Target, the reverse transcriptase RNase H-like domain-containing protein from Araneoidea (possibly a single domain of it): MKQCDPAKPYIIRTDASNFALRAVLAQGEIPDEYPLEYASRLLTSAEKNYSTTEREALAVVWALQKFRGYIEGSEIIVASDRQPQKWLMS

Starting binder, a 118-residue nanobody (VHH): QVKLEESGGGLVQAGGSLRLSCAASGSVSSIGMMGWFRQAPGKEREFVADILTSDDSTYYADSVKGRFTIYRDNYKNTVYLQMNSLKPEDTAVYYCNALRSKNGREYWGQGTQVTVSS

The site comprised target strand residues Asp15, Ala20, Arg22, Val24, Tyr38 and Ser40 to Leu42, loop residues Met1, Lys2, Ser17 to Phe19 and Glu33, and the helical Lys48. Numbering ran sequentially along each chain, not by an antibody scheme. All structures and binding changes were computed, and none was measured experimentally. Each mutant was built from and compared with the reference, the best design up to that point. The first reference was the starting nanobody, which could not be placed reliably on the target.

The CDR2 swap D50Q was predicted to bind worse. It replaced a carboxylate with a longer, neutral amide, but neither version had a dependable pose, so no contact could account for the decline.

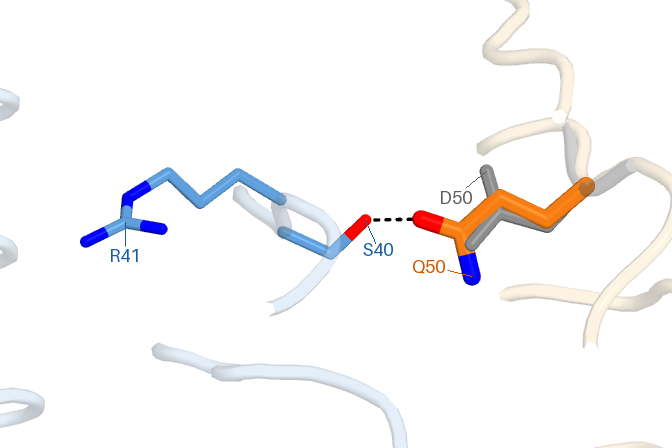
D50Q near target Ser40 and Arg41, with the old binder laid onto the new pose, the old side chain gray, the new one orange and target residues blue. These views use one predicted model apiece and draw its polar contacts as dashes; the description keeps to bonds found in a majority of the models.

With L52M and D55N, both in CDR2, computed binding went down. A branched hydrophobic side chain became a flexible one and a negative charge was removed, while the binding mode remained undefined.

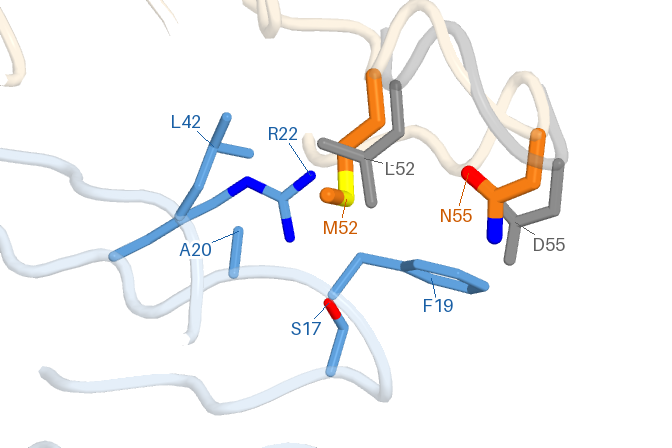
L52M and D55N with target Ser17, Phe19, Ala20, Arg22 and Leu42.

R100P and S101Y in CDR3 decreased predicted affinity. Proline restricts a loop's backbone and tyrosine adds bulk, but without a credible complex neither effect could be linked to the result.

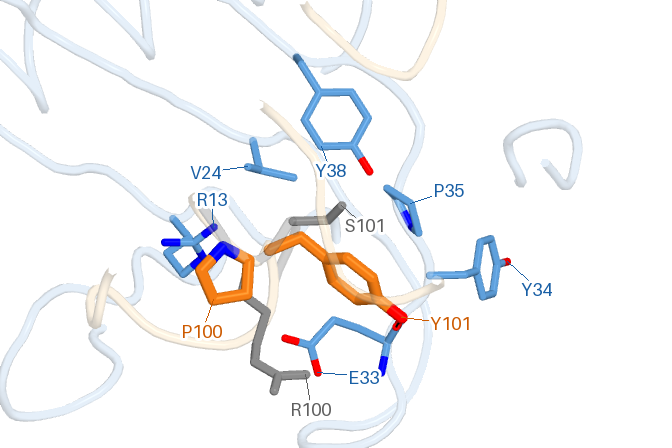
R100P and S101Y near target Val24, Glu33, Tyr34 and Tyr38, with the old binder laid onto the new pose.

G32S, in CDR1, was also predicted to bind worse. The swap put a small polar side chain in place of flexible glycine. Placement stayed uncertain, and the starting sequence remained the reference.

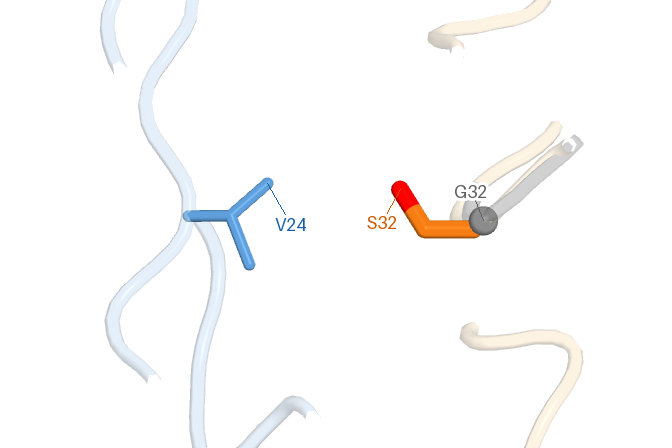
G32S near target Val24, with the old binder laid onto the new pose.

When M33L in CDR1 was combined with L52V and S57D in CDR2, computed binding went up sharply and a well-defined pose appeared. Binder Asp57 formed a salt bridge and a backbone hydrogen bond with target Arg22 and rested against Ser17, although it also lay near the like-charged Asp15. Binder Val52 packed against target Phe19, while binder Leu33 grazed target Arg22, Tyr38, Ser40 and Leu42. The new charge pair was a plausible anchor, but no swap was tested alone. All three were carried into the new reference.

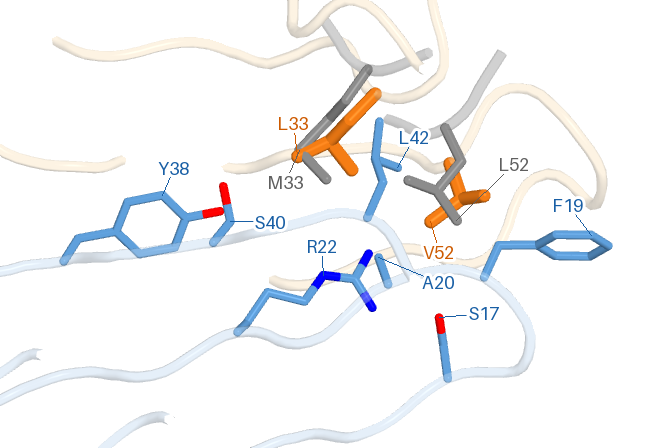
L52V and M33L with target Phe19, Arg22, Tyr38, Ser40 and Leu42.

The mutant carrying V52L, D57S and the CDR3 swap L99I was predicted to bind much worse and no longer docked reliably. It reversed two of the preceding swaps, removing the carboxylate paired with target Arg22 and enlarging the side chain against Phe19. It also reshaped binder Leu99, which had leaned on target Ser40. Any of these could have contributed.

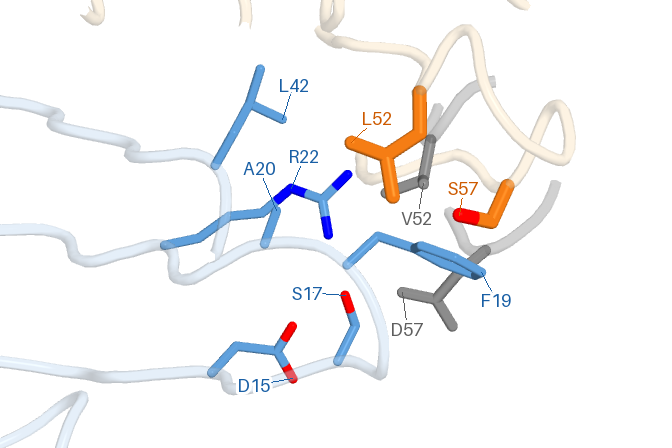
V52L and D57S with target Asp15, Ser17, Phe19 and Arg22.

T58E in CDR2 left predicted affinity essentially unchanged. Threonine and glutamate each only brushed target Arg22, which suggested that an acid near this arginine was of little use unless placed to pair with it. The reference kept Thr58.

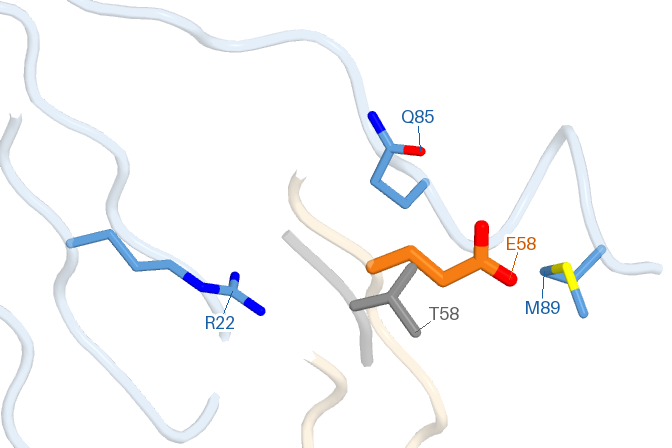
T58E with target Arg22, Gln85 and Met89.

D50N caused a large decrease in predicted affinity, and the pose became unreliable. Binder Asp50 had made a salt bridge with target Arg22 and a hydrogen bond with Tyr38. Asparagine has nearly the same shape and can still hydrogen bond, so this single swap pointed to the negative charge as the important feature.

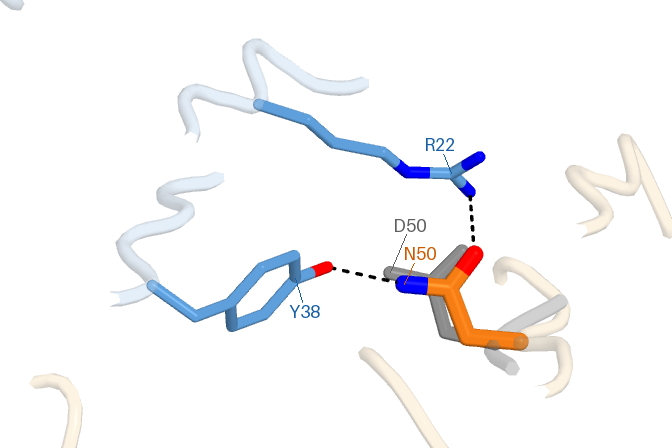
D50N with target Arg22 and Tyr38.

With G32E, S54D and Y59H together, computed binding dropped steeply and no trustworthy pose remained. In CDR2, binder Tyr59 had lain across target Asp15, Arg22, Val24 and Tyr38, a broad surface that the smaller histidine might cover poorly. Binder Gly32 had lightly touched target Leu42, and binder Ser54 had sat against target Phe19. The effects of the two added acids could not be separated from that of the ring swap.

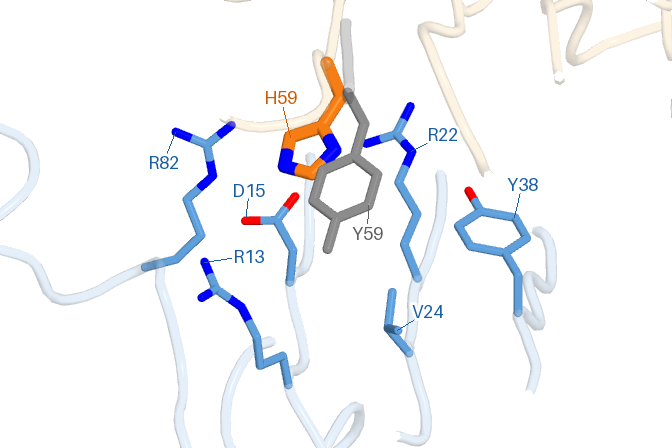
Y59H with target Asp15, Arg22, Val24 and Tyr38.

D50T paired with L99Y was predicted to bind far worse, again without a settled pose. Threonine could not supply the salt bridge from binder Asp50 to target Arg22, a loss that might have sufficed, given D50N. Whether a tyrosine could fit where binder Leu99 met target Ser40 was left open.

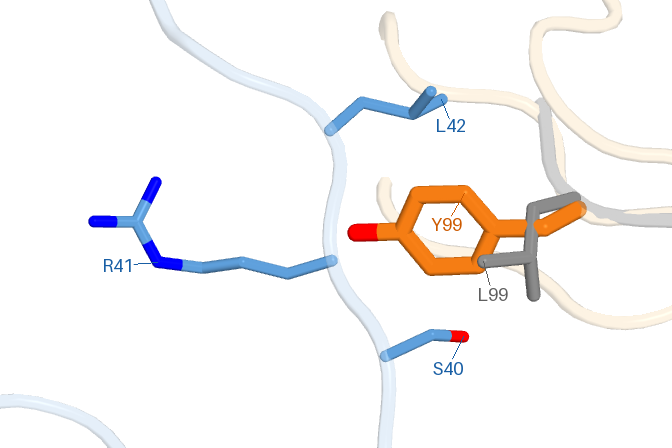
L99Y near target Ser40, Arg41 and Leu42, with the mutant laid onto the reference pose.

S54E increased predicted affinity. Both serine and glutamate packed against target Phe19, so the contacts did not explain the gain. The longer side chain may have offered the ring more surface, or its charge may have been attracted to target Lys48, although no salt bridge was seen. This mutant became the reference.

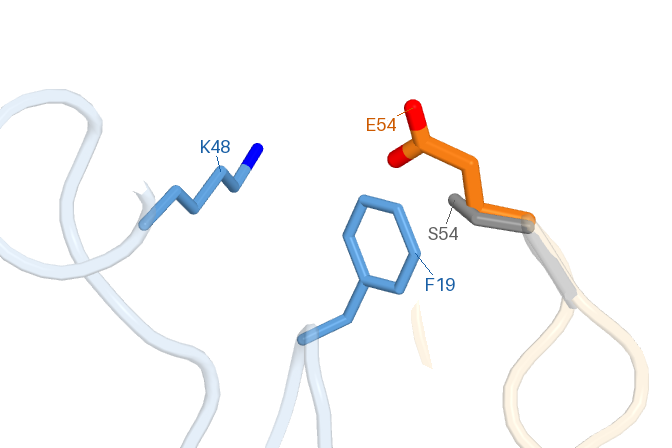
S54E with target Phe19 and Lys48.

For the combination of E54S, D57S and the CDR3 swap S101A, computed binding went down a long way, though the pose held. Binder Ser57 kept the backbone hydrogen bond to target Arg22 but lost the salt bridge and the packing on Ser17. Relief from the like charge of target Asp15 evidently did not offset the combined changes. Binder residue 54 still met target Phe19, and residue 101 still skimmed target Leu42. Because the favorable S54E was also undone, the decline could not be assigned to D57S alone.

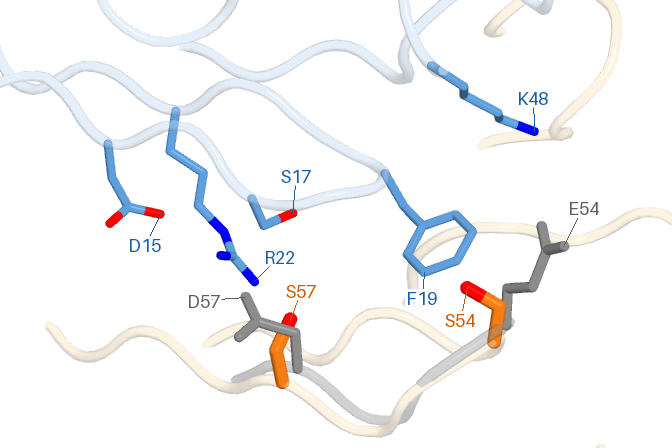
D57S and E54S with target Asp15, Ser17, Phe19, Arg22 and Lys48.

G32L was predicted to bind much worse. Leucine packed against target Leu42, which glycine had hardly reached, and binder Asp62 gained a salt bridge with target Arg13. These added contacts did not explain the loss. One possibility was that CDR1 needed the backbone freedom or small size of glycine.

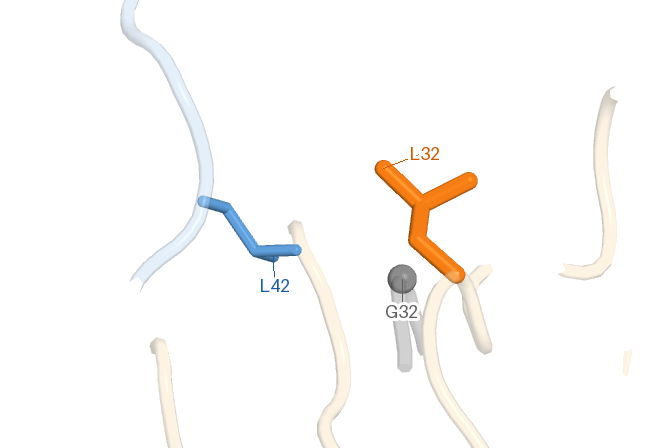
G32L with target Leu42.

Predicted affinity fell heavily with V52L and D55N, and the nanobody lost its defined placement. Binder Val52 and Asp55 had both packed against target Phe19. The longer leucine may have crowded that ring, or the loss of charge at position 55 may have unsettled CDR2.

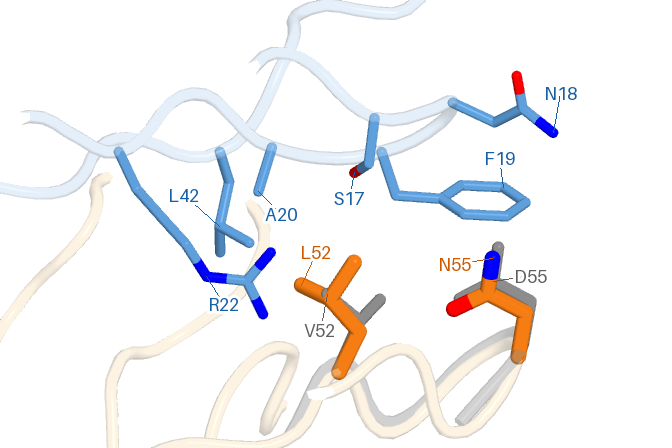
V52L and D55N with target Ser17, Asn18, Phe19 and Arg22.

D55F with Y59K likewise sent computed binding far down and left the pose uncertain. Phenylalanine put a bulky ring where binder Asp55 had met target Phe19. Lysine removed the aromatic surface of binder Tyr59 and brought a positive charge to a position that had touched target Arg22. Either change could have disrupted the interface.

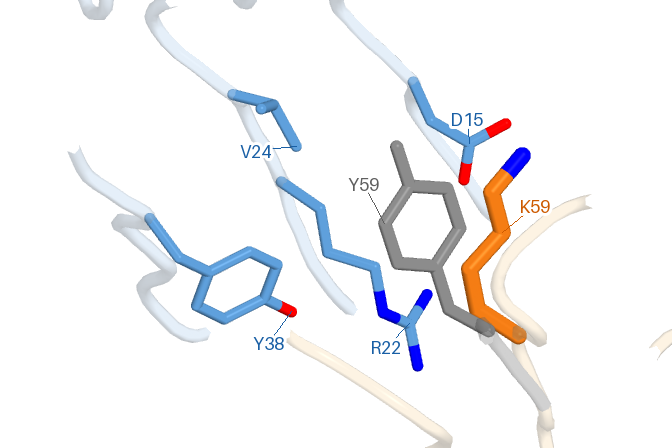
Y59K with target Asp15, Arg22, Val24 and Tyr38.

The mutant with V52T and S101E was predicted to bind better. Binder Thr52 traded valine's packing on target Phe19 for light contacts with Ser17, Phe19, Ala20 and Arg22. Binder Glu101 packed against target Leu42, which serine had only skimmed. Threonine keeps valine's shape while adding a hydroxyl that may have suited this partly polar patch, and glutamate has a longer reach. The credit could not be divided, and both swaps entered the reference.

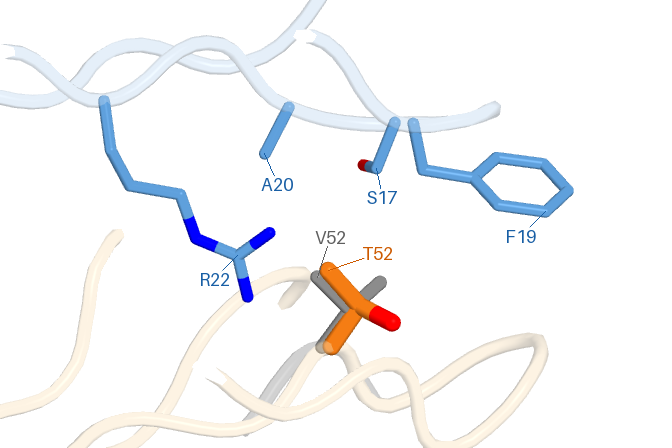
V52T with target Ser17, Phe19, Ala20 and Arg22.

D50T and R100K together produced a large fall in predicted affinity, with no dependable pose. R100K conserved the charge of a binder residue that made only glancing contact with target Leu42. D50T removed the carboxylate that engaged target Arg22 and Tyr38, making it the likelier cause.

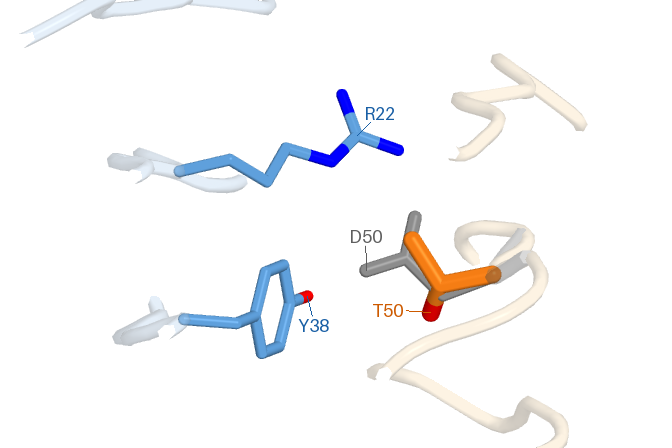
D50T near target Arg22 and Tyr38, with the mutant laid onto the reference pose.

With G32D, computed binding went down and the pose shifted. Aspartate packed against target Leu42, which glycine had only grazed. In the framework, binder Arg45 gained a backbone hydrogen bond to target Lys2, and binder Glu46 met target Pro35. Binder Asp57 moved away from target Asp15 and exchanged its packing on Ser17 for a hydrogen bond, while binder Glu54 lost contact with target Phe19. As with leucine, a side chain at position 32 appeared to cost more than its contact returned.

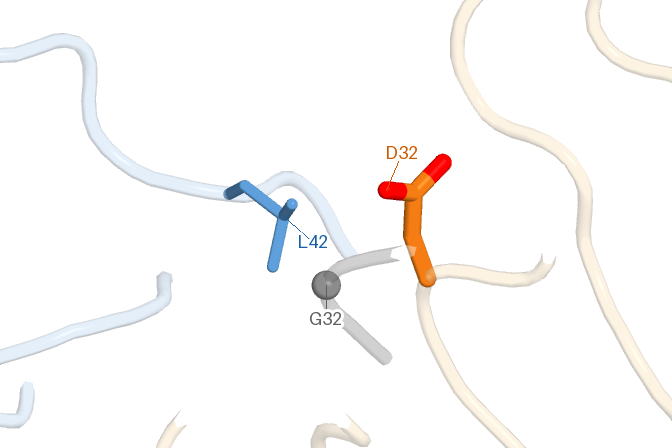
G32D with target Leu42.

The mutant bearing G32Y, D50E and T52I was predicted to bind far worse and could not be placed reliably. All three swaps added bulk: at binder Gly32 beside target Leu42, at binder Asp50 against target Arg22 and Tyr38, and at binder Thr52 near target Phe19. Glutamate preserved the charge at position 50, but its extra length was not tested separately.

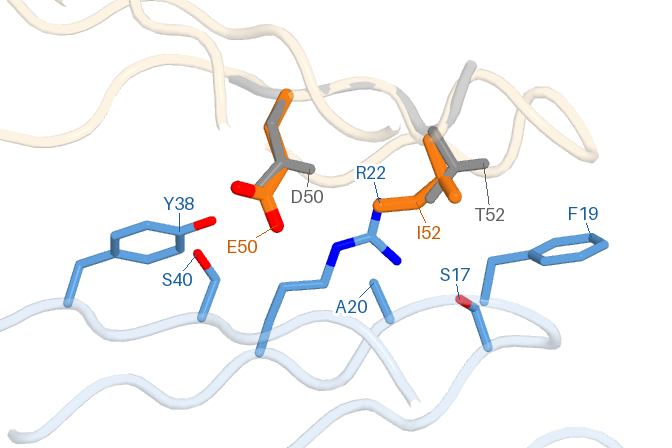
D50E and T52I near target Phe19, Arg22 and Tyr38, with the mutant laid onto the reference pose.

The best design overall was the reference obtained with V52T and S101E. It differed from the start by M33L, L52T, S54E, S57D and S101E, had a confidently modelled interface, and was predicted to bind far better.

Final sequence: QVKLEESGGGLVQAGGSLRLSCAASGSVSSIGLMGWFRQAPGKEREFVADITTEDDDTYYADSVKGRFTIYRDNYKNTVYLQMNSLKPEDTAVYYCNALREKNGREYWGQGTQVTVSS

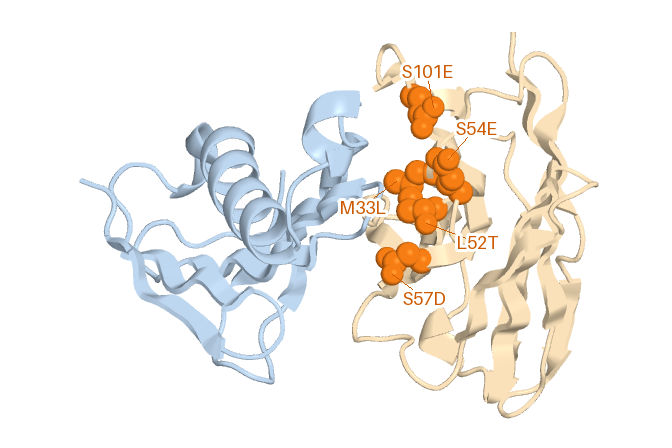
The final complex, with the target pale blue, the binder pale orange and side chains that differ from the start as orange spheres.

The predictions favored an acidic CDR2 arranged around target Arg22, with salt bridges from binder Asp50 and Asp57. The evidence was clearest for Asp50, which also hydrogen bonded to target Tyr38. An aromatic surface covered that tyrosine, formed by binder Tyr59 and the framework residues Phe37 and Phe47. Around target Phe19, the preferred binder had a small, beta-branched residue at 52, glutamate at 54 and aspartate at 55, the last also hydrogen bonding to target Asn18. Binder Leu99 and Glu101 packed against target Leu42, and binder Glu44 met target Met1. Like charges between binder Asp57 and target Asp15, and between binder Asp62 and target Glu33, were tolerated.

The predictions most directly disfavored neutralizing binder Asp50 or adding a side chain at Gly32, even one that made new contacts. Larger residues at 52, loss of the acid at 55 or 57, and replacement of Tyr59 or Leu99 also accompanied lower predicted affinity, but only in combination with other swaps, so those cautions were less certain.